Changing an antibody Fv against a Pseudomonas nuclear transport factor 2 family protein

The target is a nuclear transport factor 2 family protein from an unclassified Pseudomonas: MSNENQTVKSREIALDYLSRVSSGDIDKALELLSSDAKVWFPDKGHMNREELRDILKYAKTCFVDRIALVPYGVTAEGERVAVEVKGDAALKSGAAYDNKYHFLFIVKDGLITDLREYLDTIPAQKAFWS

The starting Fv, with VH and VL each numbered sequentially, is: VH: QVQLQQSDAELVKPGASVKISCKASGYAFLFAAIHWAKQKPEQGLEWIGYIRISNGEIKYNEKFKGKATLTADKSSSTAYMQLNSLTSEDSAVYFCKRNNLDHWGQGTTLTVSS VL: DIQMTQSPASLSVSVGETVTITCRASENIEKRLAWYQQKQGKSPQLLVYAAKNLEDGVPSRFSGSGSGTQYSLKINSLQSEDFGSYYCQHIYDDPITFGGGTRLEIK

In silico complex, binder last:
């Protein structure tokens, strides 16, 4: 049985996370994660919430201003939320960064317990890790 | 607080080798590249190369191939640069830095003297 | 390799003067240029990124400009803390290279 209240809450938390990251409010974005949250990137593997904090804070320093993260598709059922996102930023390097993301969130007891960030790793490596 | 702490100044003889360390703290070491640069008075800054920590990829400025060897130890969050076959031309301050535009270490002065 | 030609090599000026330092790239670097300030005995500090944008905490008397192969750093109303060395750097392609530097000295 799907829980419509659970689905609405899960969706709201996932979108709120993306909004906080896009605004540069990294510490507040991570308040939406449980302390034992599992995070995953295709090129970095599994990591914890504090390692994600380090990555996001570093990435923020690479932007002239901020990254625009604009959802363009949301699929949610119960605890699971999948969000298609377009990201765009001007970089301090002088390059433009753009990417497309697919985020998978698992939300339990009002907190994100699992976050999987799928993206094109080549533009990200060029933008942040060179 | 991001910090790159380099090893102390070195005084060495011609023909020797030296290994300069760059210990990282305050960020996820695995996810960055460590760049190295040489600075001589009156000659400015020269890029030596980088090591990308996650996969061990190394690129050298052609000028420094054979002179410099870049390594890293993930468990200690430390990058290293070894300089071989030292001459007086290698006397300089050497910097490590995180990625292209980011934090610099404090520098390590190398003096090669007989 | 992209060559960065920086001028002047040194400059003696008084507090309150305006100075301009130039950096020429041997090919178009598409504004992928940074300016650094280095005080004696210290590591370089980022002043300007992407040719024109000031790093946080950098006084507004500094400004960067340029495109293509020609870039400039301007310091209006020079202050005593502005003396030191200045370097441009491109990050357009490997190897990244620096200008030869400009030593800014008090007259």

All structures and binding effects here come from computation rather than measurement.

Problem. In the starting design, our first baseline, VH N99 in CDR-H3 hydrogen-bonds to target Y58 and the F128 backbone, and rests against S130. Sort VH N99A into one of three bins: predicted stronger binder, weaker binder, or no change.

Solution. No change, so the baseline stays. Alanine only grazes target Y58 and S130. VH H35 also loses its hydrogen bond to the S130 backbone, while VH A32 comes to lie against Y58. The asparagine's hydrogen bonds seem dispensable, perhaps because water could serve the same polar groups.

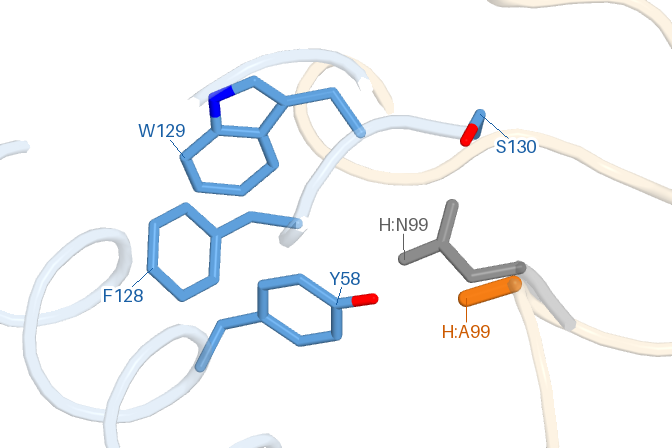
VH N99A beside target Y58, F128, W129 and S130, with the old side chain gray, the new one orange and target residues blue. The close-ups each come from a single predicted structure, whose polar contacts are dashed; the text counts only contacts that most of the models share.

Problem. VH S54 in CDR-H2 makes no lasting contact with the target. Is predicted binding lower or higher after VH S54Y?

Solution. Higher, and this mutant becomes the baseline. The tyrosine lies against target K44 and W129 and hydrogen-bonds to Q125. VH F31 adds contacts with target D54 and Y58, and VH A32 with Y58. Tyrosine probably suits this mixed surface because its ring can cover a tryptophan and a lysine's hydrocarbon stem while its hydroxyl can take a polar partner.

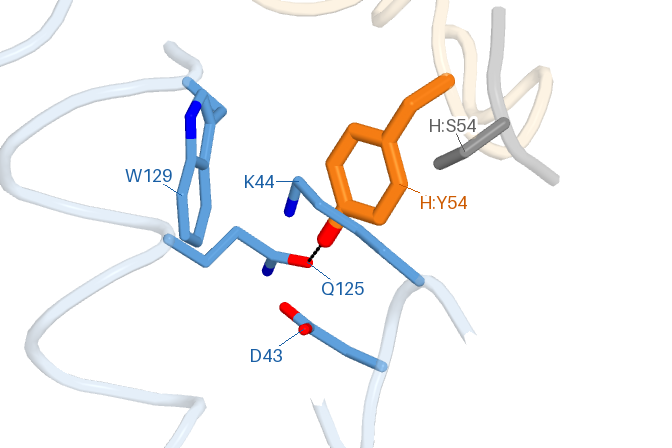
VH S54Y with target D43, K44, Q125 and W129.

Problem. VH L101 in CDR-H3 sits against target K92, in a loop. Explain whether the VH L101Y mutant is expected to gain or lose affinity compared with the baseline.

Solution. It loses a great deal of predicted affinity, and leucine stays. Tyrosine still touches target K92 and reaches S93 too, so the contacts alone do not explain the loss. The longer, rigid side chain may fit poorly against this loop.

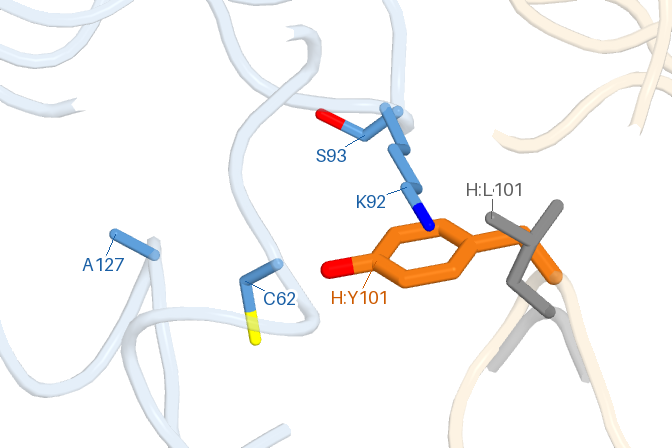
VH L101Y with target C62, K92, S93 and A127.

Problem. VH N55 in CDR-H2 only brushes target Q125. Is modelled binding gained or reduced with VH N55D?

Solution. Gained, and the change joins VH S54Y in the baseline. Aspartate has no stable target contact. Elsewhere, VH Y50 meets target S130, VH F31 leaves Y58, and VH R52 loses its hydrogen bond to the W129 backbone. These shifts offer no clear explanation, though the negative charge might help indirectly by steadying CDR-H2.

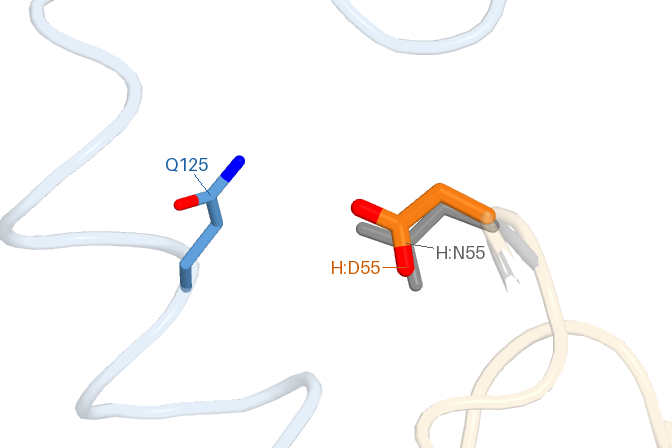
VH N55D with target Q125.

Problem. In this baseline, VH N99 makes only glancing contact with target Y58. Claim: the VH N99G mutant and the baseline are predicted to bind about equally. True or false?

Solution. True, about equally, and asparagine stays. Glycine makes no consistent contact with the target. Since alanine is tolerated too, this side chain probably contributes little.

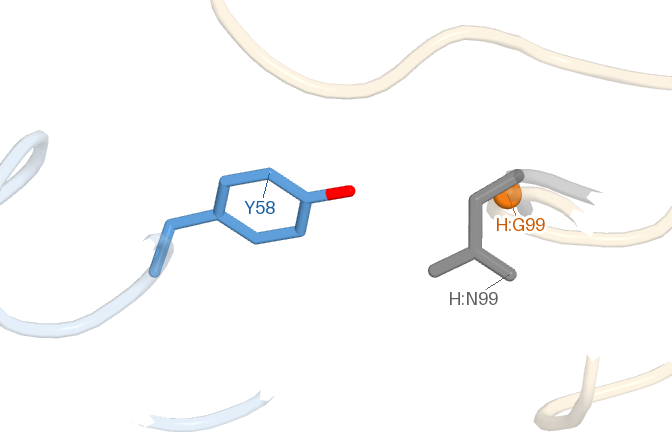
VH N99G with target Y58.

Problem. VL Y49, a framework residue, lies against target K92. Does VL Y49H belong with the predicted stronger binders, the weaker binders, or those showing no change?

Solution. The weaker binders, so tyrosine stays. Histidine touches target V64 and K92, and VL E55 forms a salt bridge with K92. However, three VH contacts disappear: F31 with target D54, Y50 with S130, and R52 with Q125. Tyrosine's larger ring may support the lysine better and help keep the whole Fv seated.

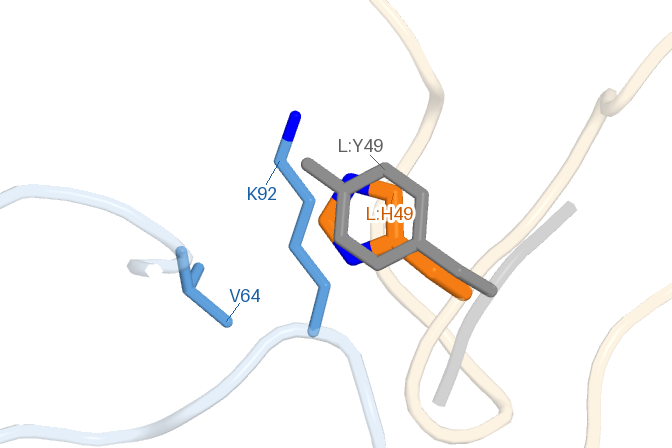
VL Y49H with target V64 and K92.

Problem. VH A28 in CDR-H1 rests against target D54, on a helix. Is computed binding lower or higher after VH A28I?

Solution. Much lower, and the baseline keeps alanine. Isoleucine contacts both target E51 and D54. A likely reason for the loss is that its branched hydrocarbon crowds two acidic side chains and screens them from water without offering a polar partner.

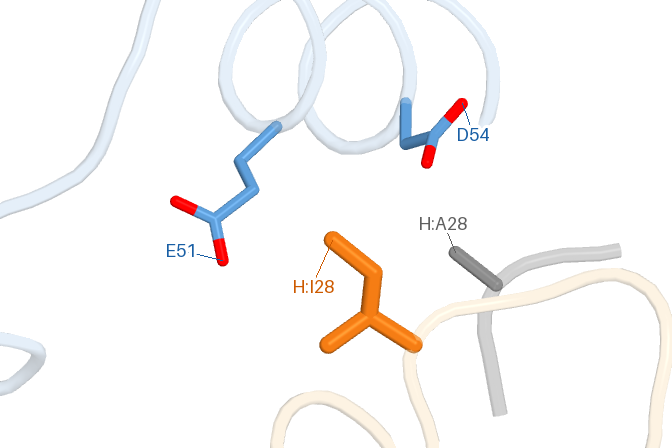
VH A28I with target E51 and D54.

Problem. VL L33 in CDR-L1 has only marginal contact with target S93. Should we expect the VL L33F mutant to gain or lose affinity against the baseline, and why?

Solution. Neither; predicted affinity is conserved, and leucine stays. Phenylalanine is just as marginal at target S93, and neighboring VL R32 loses its contact with that serine. This position usually faces into the antibody domain, so a larger ring probably offers the target little.

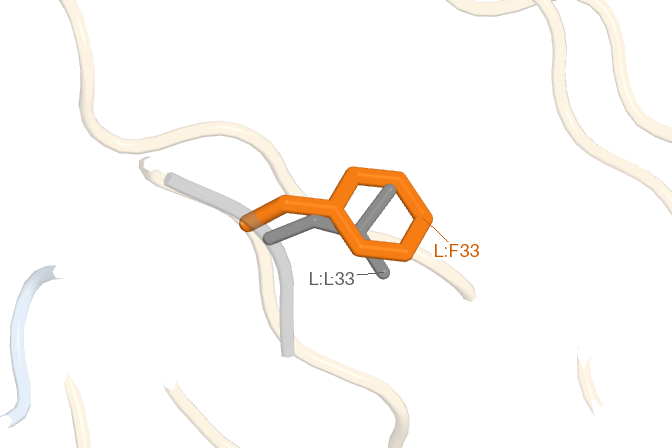
Close-up of VL L33F, with no target residue near enough to be drawn.

Problem. VL I91 in CDR-L3 sits against target S93. Is predicted binding gained or reduced with VL I91Y?

Solution. Greatly reduced, so isoleucine stays. The mutant's position on the target is too uncertain for new contacts to be described. One possibility is that tyrosine is too bulky for the space beside the target loop.

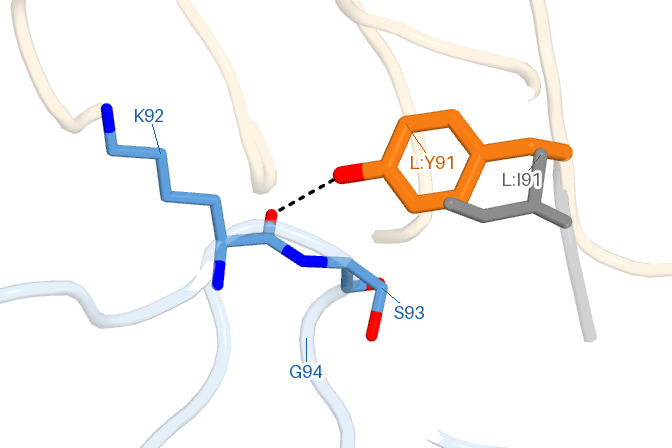
VL I91Y with target K92, S93 and G94.

Problem. VH N100 in CDR-H3 now just grazes S130, the last residue of the target sequence. Claim: the VH N100K mutant and the baseline have about equal modelled affinity. True or false?

Solution. False; the mutant is predicted to bind better and becomes the baseline, carrying VH S54Y, N55D and N100K. Lysine also just grazes target S130, so the contacts do not account for the gain. Its positive charge might be attracted to the carboxylate ending the target chain, but no salt bridge appears.

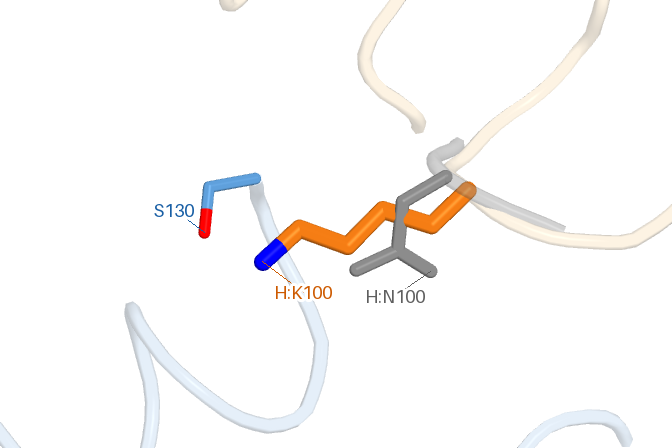
VH N100K with target S130.

Problem. VH H35 in CDR-H1 hydrogen-bonds to the backbone of target S130. Sort VH H35Y by its predicted effect: stronger binder, weaker binder, or no change.

Solution. A much weaker binder, and histidine stays. Tyrosine loses the hydrogen bond and scarcely reaches target S130. VH F31 also parts from target D54, and VH Y54 from K44. The same bond vanishes in VH N99A with no net cost, so the larger ring disturbing the fit may matter more than the missing bond.

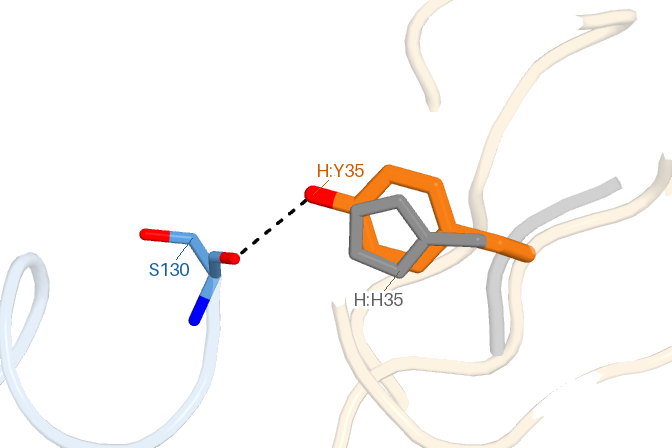
VH H35Y with target S130.

Problem. With VH N100K in the baseline, VH A28 still rests against target D54. Is predicted binding lower or higher after VH A28I in this setting?

Solution. Much lower again, so alanine stays. Isoleucine once more meets target E51 and D54, and this time VH Y54 also lies against Q125. The repeated loss supports the inference that this acidic patch disfavors hydrophobic bulk.

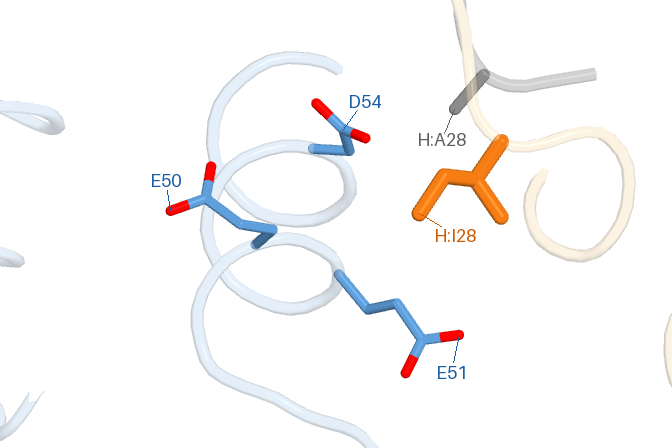
VH A28I with target E50, E51 and D54.

Problem. VL E30 in CDR-L1 lightly brushes target G94. Explain whether the VL E30K mutant gains or loses computed affinity relative to the baseline.

Solution. Neither; computed affinity is about the same, and glutamate stays. Lysine brushes target G94 just as lightly. Reversing the charge probably matters little because neither side chain finds a charged partner on the target.

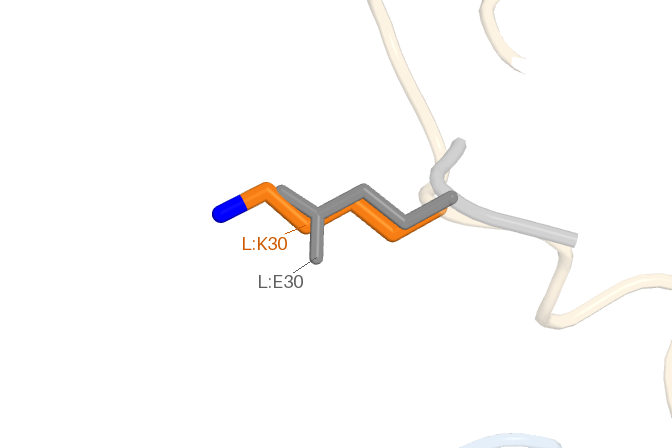
Close-up of VL E30K, with no target residue near enough to be drawn.

Problem. VL E55 in CDR-L2, which forms a salt bridge with target K92 in the starting design, now hardly touches it. Is expected binding gained or reduced with VL E55D?

Solution. Neither; it is essentially unchanged, and glutamate stays. The shorter aspartate has no lasting target contact, while VH K100 settles against target S130. With the salt bridge already absent, there is probably little to lose.

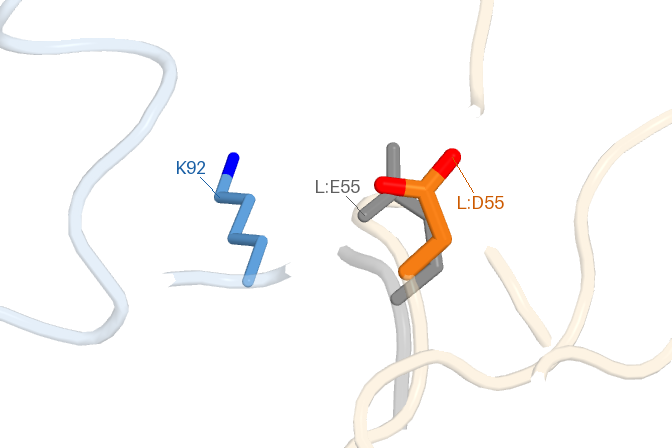
VL E55D with target K92.

The best design overall carries VH S54Y, N55D and N100K. It is predicted to bind far better than the start, and its interface is modelled with confidence.

Its sequence is: VH: QVQLQQSDAELVKPGASVKISCKASGYAFLFAAIHWAKQKPEQGLEWIGYIRIYDGEIKYNEKFKGKATLTADKSSSTAYMQLNSLTSEDSAVYFCKRNKLDHWGQGTTLTVSS VL: DIQMTQSPASLSVSVGETVTITCRASENIEKRLAWYQQKQGKSPQLLVYAAKNLEDGVPSRFSGSGSGTQYSLKINSLQSEDFGSYYCQHIYDDPITFGGGTRLEIK

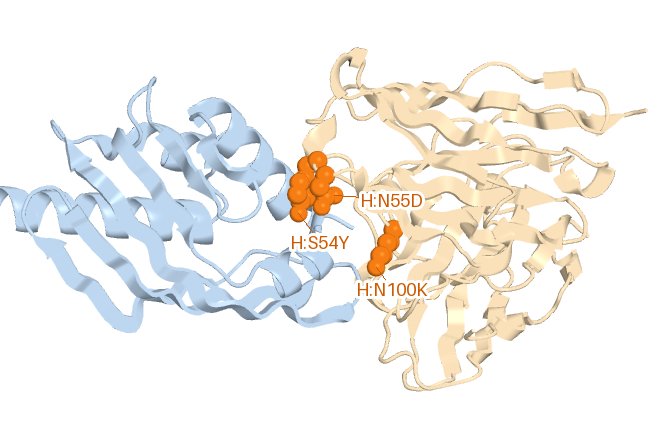
The final complex, with the target pale blue, the binder pale orange and the side chains that differ from the start as orange spheres.

What does this target want from a binder? The predictions favor aromatic side chains over target K44 and W129. VH F31 covers both, along with M47, D54 and I55, and VH Y54 adds a second ring and a hydrogen bond to Q125, beside VH R52. At target S130, they favor keeping histidine at VH 35 to meet the backbone, with VH A33 and Y50 alongside. They also prefer aspartate at VH 55 and lysine at VH 100, for reasons the contacts leave open. Target Y58 is met by VH A32, R98 and N99, though the last can shrink with little effect.

Around target K92 to A95, the predictions favor medium-sized aliphatic side chains at VH 101 and VL 91, and tyrosine over histidine at VL 49. VL R32 lies along this stretch, and VL A50 makes a backbone hydrogen bond with K92. The changes tried at VL 30, 33 and 55 matter little. What the predictions disfavor most is added bulk where a smaller residue already fits: tyrosine at VH 35, VH 101 or VL 91, and isoleucine at VH 28, where alanine better suits the acidic target helix.